The target is a winged helix-turn-helix transcriptional regulator from Streptomyces.

Target sequence: MTPPPPRIAGADEAAGPESTPPVGCGPPAHRTPPHQGRRTATPLAARPTPVPLTADADLIAAFEVLGRKWTGIILHALATRPARYGELGTAIERISTKMLADRLRELVEAGPVTHDHPLPPGPATYTLTDDGRALLPALEQIRSWSQHRTTSSR

Starting minibinder sequence: SEEEKEREFREFAEEFNRLRRENGKPPYNIEKMFKGLSDEEKDLVMKLYLEDFMDEYKELLARRAA

The two are predicted to dock like this:
Amino acid sequence: MTPPPPRIAGADEAAGPESTPPVGCGPPAHRTPPHQGRRTATPLAARPTPVPLTADADLIAAFEVLGRKWTGIILHALATRPARYGELGTAIERISTKMLADRLRELVEAGPVTHDHPLPPGPATYTLTDDGRALLPALEQIRSWSQHRTTSSR
Amino acid sequence: SEEEKEREFREFAEEFNRLRRENGKPPYNIEKMFKGLSDEEKDLVMKLYLEDFMDEYKELLARRAA
């Protein structure tokens, strides 16, 4: 006679490995059967077809210029006056000398900045072109947005 | 050699900073100029600063002559 056959039925209600639920895994509490004052769940399938998403080509082109680190800060600094390379490096303390050189070259090549070499009058400086000055209102709005984010406690 | 070029440039920059101080201007941060740069990058930065130094040197000399 087998010693009490283990009800090996294996702890019997071996319900299979359940995940380790948080303690107290009871049947799901019924979502409260409800007053219809609950927001009735509307099936999502009833929504109209959304408008297609697109990427704006003008914004893509704009951010090819503005999207590099320090670019907007350099343009904004030059709004005060033309400046030599070293003056920009002093004013923008955290930019590396290499990064500043690269950004200035790229801005001259793209058009927002010109580098006037030593011709009368005055020393060689980096200066905003008309194209570069046209960006300043947008930079001001970005600055204002950043300022308001801080004060709006987000 | 690159080391010799950098040494000569640093000596010139230090002399230029003394001239700037005599004229009430803050010195350039020479330590920052070459921090973390390769030899090729140092050449570029030295060229850019040399252009600035030469232009400012002419201005300072013109003021002394007045």
């Amino acid at each position: 006679m087998t010693p009490p056959p283990p009800r090996i039925a294996g702890a019997d209600e071996a319900a299979g490995p359940e995940s380790t639920p948080p303690v107290g895994c009871g049947p799901p509490a019924h979502r409260t059967p409800p007053h219809q004052g609950r927001r009735t769940a509307t099936p999502l399938a009833a929504r109209p077809t959304p408008v297609p998403l697109t990427a704006d080509a003008d914004l893509i082109a704009a951010f090819e210029v503005l999207g590099r680190k320090w670019t907007g800060i350099i343009l904004h600094a030059l709004a005060t006056r033309p400046a030599r390379y070293g003056e920009l490096g002093t004013a923008i303390e955290r930019i590396s000398t290499k990064m500043l050189a690269d950004r200035l070259r790229e801005l001259v090549e793209a058009g927002p900045v010109t580098h006037d070499h030593p011709l009368p009058p005055g020393p060689a400086t980096y200066t905003l072109t008309d194209d570069g000055r046209a960006l300043l209102p947008a930079l001001e709005q970005i600055r204002s947005w950043s300022q308001h984010r801080t004060t709006s406690s987000r | 050699s690159e080391e010799e070029k950098e040494r000569e440039f640093r000596e010139f920059a230090e002399e230029f900073n003394r001239l700037r101080r005599e004229n009430g201007k803050p010195p350039y941060n020479i330590e920052k100029m070459f921090k973390g740069l390769s030899d090729e990058e140092k050449d570029l930065v030295m060229k850019l600063y040399l252009e600035d130094f030469m232009d400012e040197y002419k201005e300072l000399l013109a003021r002394r002559a007045a």

All structures here, and all verdicts on whether a mutation helps or harms binding, are computed rather than measured.

The first variant combines Arg18Lys and Glu41Asp, and predicted affinity rises sharply. The starting design has no reliable placement on the target, but this one does. Asp41, in the binder's third helix, forms a salt bridge with the target's Lys98, while Lys18 in the first helix makes no lasting contact. The charge pair is a plausible cause, though neither mutation is tried alone. Both enter the baseline.

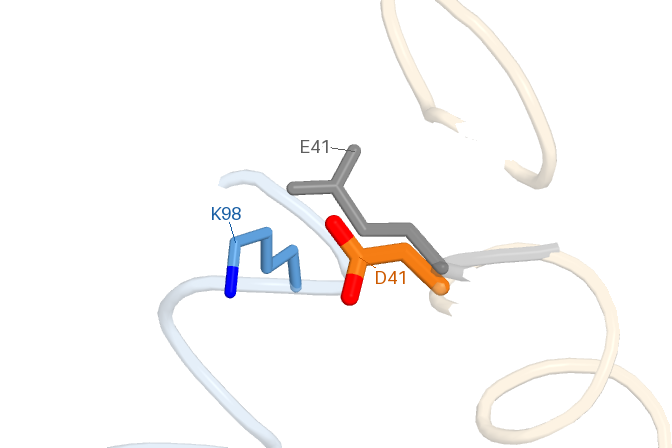
Glu41Asp beside the target's Lys98, with the old side chain gray, the new one orange and target residues blue. In every panel, a dashed line is a polar contact in that particular model; the text follows the consensus of the predictions, so the two can differ.

Leu44Ile is predicted to be neutral. Leu44, in the third helix, only grazes the target's Ala101, and isoleucine makes no consistent contact, so there seems to be little to lose. The baseline keeps leucine.

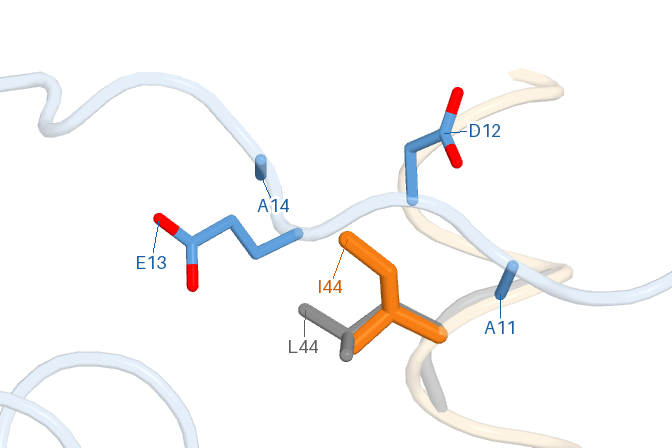
Leu44Ile near the target's Ala11, Asp12, Glu13 and Ala14, with the old binder laid onto the new pose.

For Leu48Ser with Asp55Glu, the predicted effect is strongly negative, and no dependable pose remains. In the baseline's third helix, Leu48 rests against the target's Tyr85 and Ala101, while Asp55 touches the target's Pro123 and hydrogen-bonds to the backbone of its Ala124. Serine gives up hydrophobic surface and glutamate moves the carboxylate outward; either could be responsible. Neither is kept.

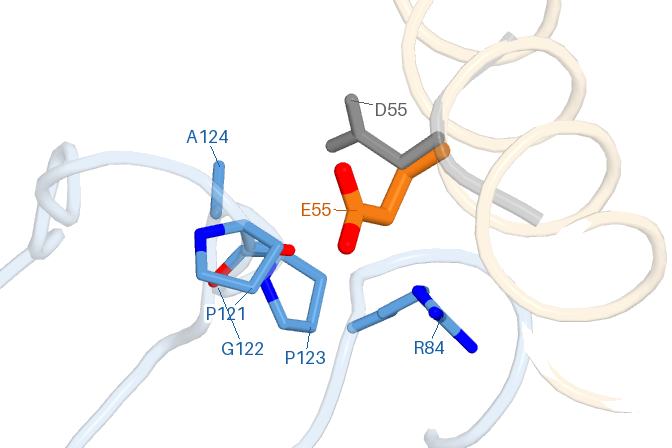
Asp55Glu laid onto the baseline pose, near the target's Arg84, Pro123 and Ala124.

Tyr28Leu is predicted to be highly deleterious and is dropped. Tyr28, in the loop after the binder's first helix, lies against the target's Gly86; with leucine, the binder cannot be placed reliably. Glycine leaves the helix backbone exposed, which may suit a flat ring better than a branched side chain.

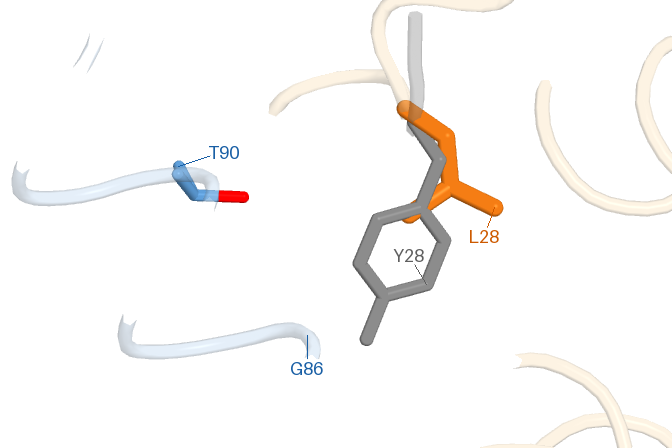
Tyr28Leu with the target's Gly86 and Thr90.

With Met33Asn, Asp55Phe and Glu59Tyr together, predicted affinity falls steeply and the pose becomes uncertain. Met33, in the second helix, bonds through its backbone to the target's Thr97, something asparagine could in principle also do. The aromatics remove the carboxylates that bond to the target's Ala124 backbone and pair with its Arg84. Those losses are likelier causes, but cannot be separated. The baseline stands.

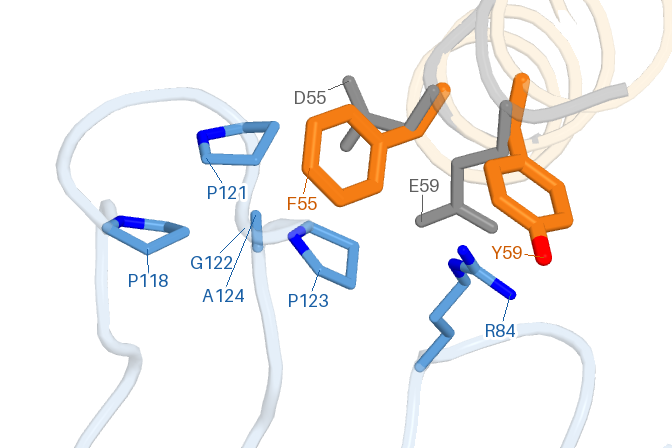
Asp55Phe and Glu59Tyr laid onto the baseline pose, near the target's Arg84, Pro123 and Ala124.

Leu37Gly plus Asp52Glu is predicted to be very damaging, leaving no trustworthy pose. The binder's loop residue Leu37 leans on the target's Lys98, a contact glycine has no side chain to make. Asp52, in the third helix, sits against the target's Arg84 and hydrogen-bonds to the backbone of its Tyr85 and Gly86. Glutamate keeps the charge but may be too long for those bonds. Both are discarded.

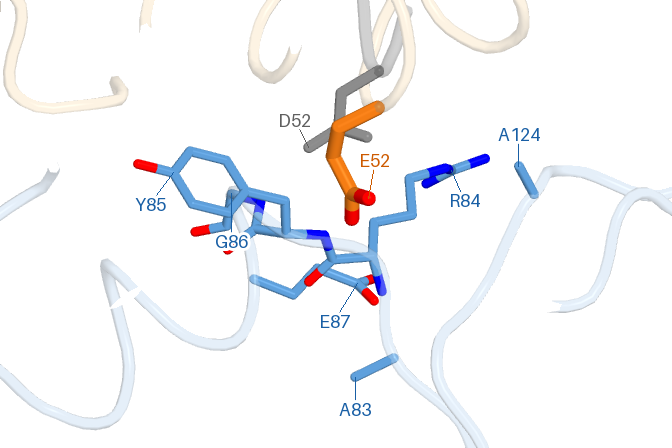
Asp52Glu laid onto the baseline pose, beside the target's Arg84, Tyr85 and Gly86.

The pairing of Lys32Glu and Glu56Trp has a large negative predicted effect, and the complex is no longer well defined. Lys32, in the second helix, hydrogen-bonds to the target's backbone at Gly89, Glu93 and Ile95, where a helix ends in a loop. Backbone carbonyls at such a site favor a positive donor and would repel glutamate. Glu56 only brushes the target's Arg84, so Lys32Glu is the stronger suspect, though bulky tryptophan may contribute. Neither is retained.

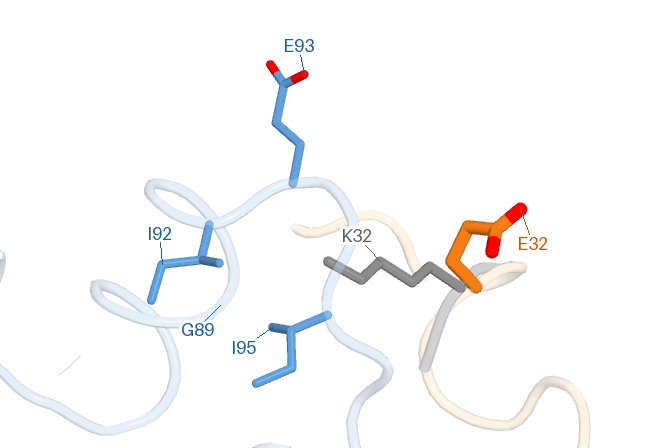
Lys32Glu laid onto the baseline pose, among the target's Gly89, Ile92, Glu93 and Ile95.

Phe9Leu raises predicted affinity substantially and joins the baseline. Neither residue at this first-helix position holds a contact with the target. Elsewhere, the binder's Lys32 gains a hydrogen bond to the target's Ile92 backbone, and the backbone of binder Pro27 bonds to the target's Thr90. Binder Arg20 also approaches the target's like-charged Arg84. The smaller side chain may let the binder's helices settle differently, but no direct contact explains the gain.

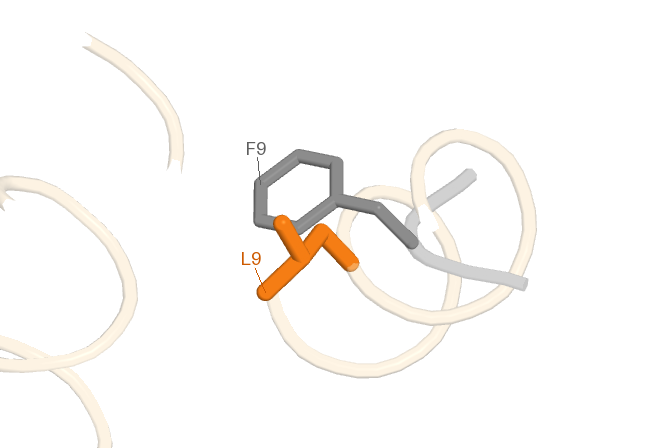
Phe9Leu, with no target residue close enough to be drawn.

A variant carrying Asn29Ser, Glu51Arg and Asp52Tyr is predicted to be severely deleterious and has no credible pose. The binder's loop residue Asn29 has only slight contact with the target's Thr90. Glu51, in the third helix, hydrogen-bonds to the target's His117 and touches its Ala124, and arginine reverses its charge. Tyrosine puts a large ring where Asp52 bonds to the target's Gly86 backbone. Any of the three may contribute, and none is kept.

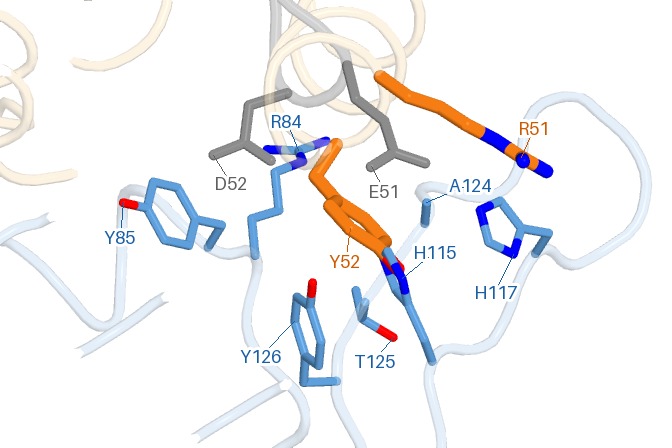
Asp52Tyr and Glu51Arg laid onto the baseline pose, near the target's Arg84, Tyr85, His117 and Ala124.

Arg20Trp, Lys32Arg and Glu51Phe together lower predicted affinity greatly, and the placement again becomes unreliable. Tryptophan removes Arg20's salt bridge to the target's Glu87, and phenylalanine cannot keep Glu51's hydrogen bond to the target's His117. Arginine preserves the charge of Lys32, but its broad tip may not fit the surrounding target backbone. The causes are entangled, and the baseline is unchanged.

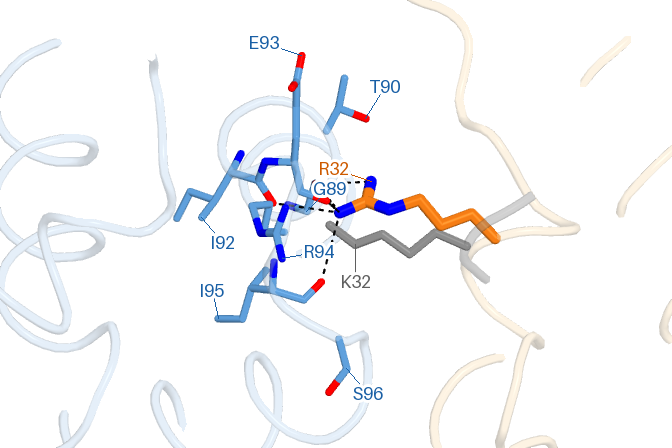
Lys32Arg among the target's Gly89, Ile92, Glu93 and Ile95.

On its own, Asp55Lys is predicted to be strongly damaging, with no convincing pose. Lysine cannot accept a hydrogen bond from the target's Ala124 backbone, and it brings positive charge toward the target's Arg84. Together with the glutamate and phenylalanine variants, this suggests that the position needs a short acceptor. Aspartate stays.

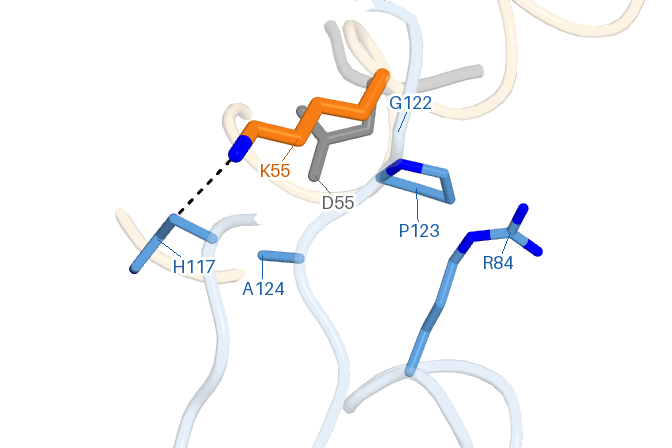
Asp55Lys near the target's Arg84, Pro123 and Ala124.

Predicted affinity falls with Glu51Asp. The shorter side chain loses both the hydrogen bond to the target's His117 and the contact with its Ala124, and binder Leu44 slips off the target's Ala101. The charge is the same, so reach appears to matter. The baseline retains glutamate.

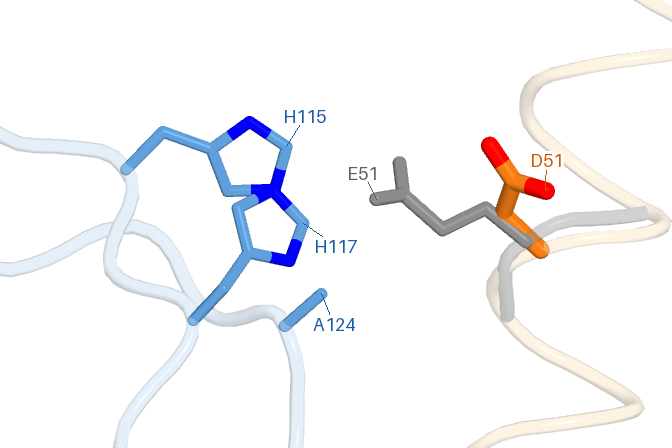
Glu51Asp with the target's His115, His117 and Ala124.

Glu59Arg also has a negative predicted effect. It turns a salt bridge with the target's Arg84 into a meeting of two positive charges, the probable cost. Binder Asp55 now pairs with that arginine, and binder Tyr28 and Asn29 gain contacts, but Pro27 and Glu51 each lose one. The mutation is set aside.

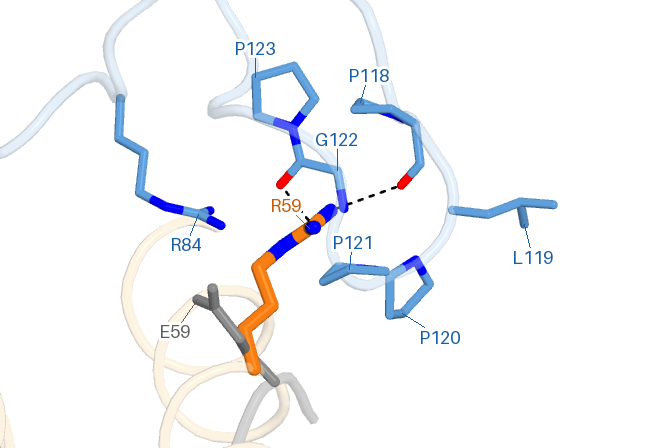
Glu59Arg near the target's Arg84 and its loop from Pro118 to Pro123.

Leu48Pro is predicted to be markedly deleterious and is not adopted. Proline still touches the target's Tyr85 but no longer its Ala101, and the binder's Pro27, Lys32 and Leu44 each lose a contact. Proline lacks the backbone NH that a helix relies on, so distortion probably adds to the loss of hydrophobic packing.

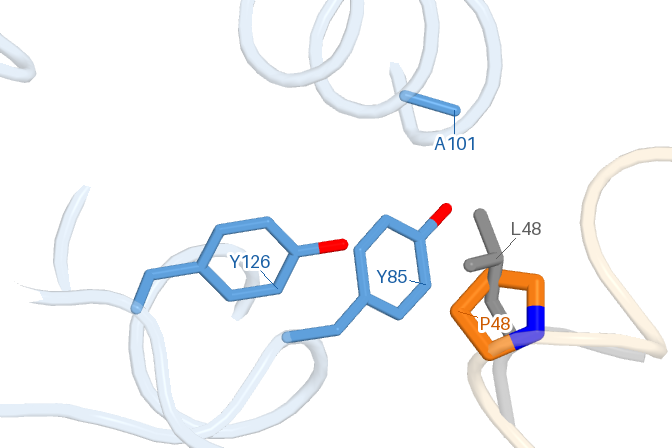
Leu48Pro with the target's Tyr85, Ala101 and Tyr126.

When Leu44Ile accompanies Leu48Pro, predicted affinity again lies far below the baseline. Ile44 meets the target's Lys98 instead of its Ala101, Pro48 keeps only the target's Tyr85, and binder Tyr49 leaves the target's Thr97. Proline alone is enough for a large drop, and isoleucine does not rescue it. Both are rejected.

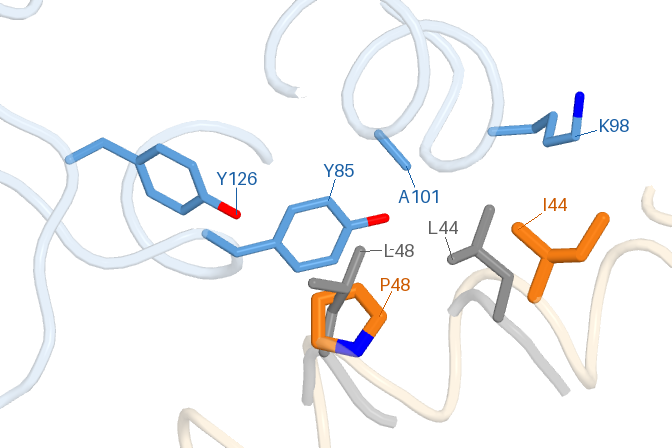
Leu48Pro and Leu44Ile with the target's Tyr85, Lys98, Ala101 and Tyr126.

The combination of Glu2Lys, Leu44Lys and Phe53Met is predicted to be advantageous. Position 2 makes no stable target contact before or after, and Met53 only skims the target's Arg84. Lys44 exchanges contact with the target's Ala101 for proximity to its like-charged Lys98, which hardly explains a gain. The benefit may be indirect: binder Tyr28 now hydrogen-bonds to the target's Arg84 and lies against its Glu87, Asn29 settles on the target's Thr90, and Arg20 no longer crowds the target's Arg84, although Pro27 and Lys32 each lose a contact. No single mutation can be credited, and all three are carried forward.

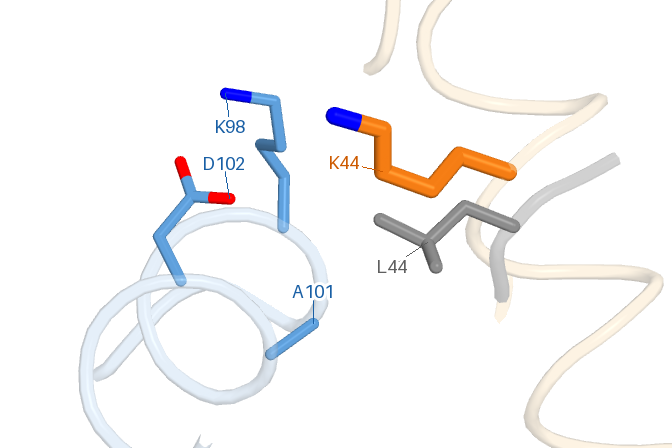
Leu44Lys near the target's Lys98, Ala101 and Asp102.

This variant is the best design overall, with a confidently modelled interface and predicted affinity far above the start. It carries Glu2Lys, Phe9Leu, Arg18Lys, Glu41Asp, Leu44Lys and Phe53Met.

Final sequence: SKEEKERELREFAEEFNKLRRENGKPPYNIEKMFKGLSDEDKDKVMKLYLEDMMDEYKELLARRAA

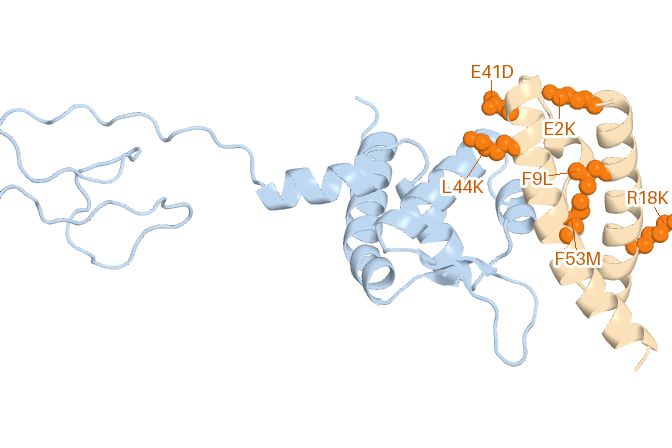
The final complex, with the target pale blue, the binder pale orange and side chains that differ from the start as orange spheres.

For this target, the predictions favor an acidic face on the binder's third helix. Asp52 and Glu56 pair with the target's Arg84, while Asp52 and Asp55 bond to its backbone at Tyr85 and Ala124. Glutamate is preferred to aspartate at binder position 51 and to arginine at 59, although their earlier polar contacts are absent from the final model. On the same helix, hydrophobic Leu48 and Tyr49 cover the target's Tyr85, Thr97 and Ala101, and Val45 and Asp41 meet its Lys98.

Elsewhere on the binder, the predictions favor an aromatic Tyr28 over the target's Gly86, a positive Arg20 opposite its Glu87, and Lys32 bonding to its backbone between Gly89 and Ile95. The support for Arg20, Lys32, Asp41 and Asp52 comes only from contacts and combined mutations. Position 44 appears permissive, and leucine is favored over phenylalanine at position 9, away from the interface. The models argue against positive charge at 55 or 59, proline at 48, leucine at 28, and changing the length of a side chain that hydrogen-bonds to the target, even when its charge is preserved.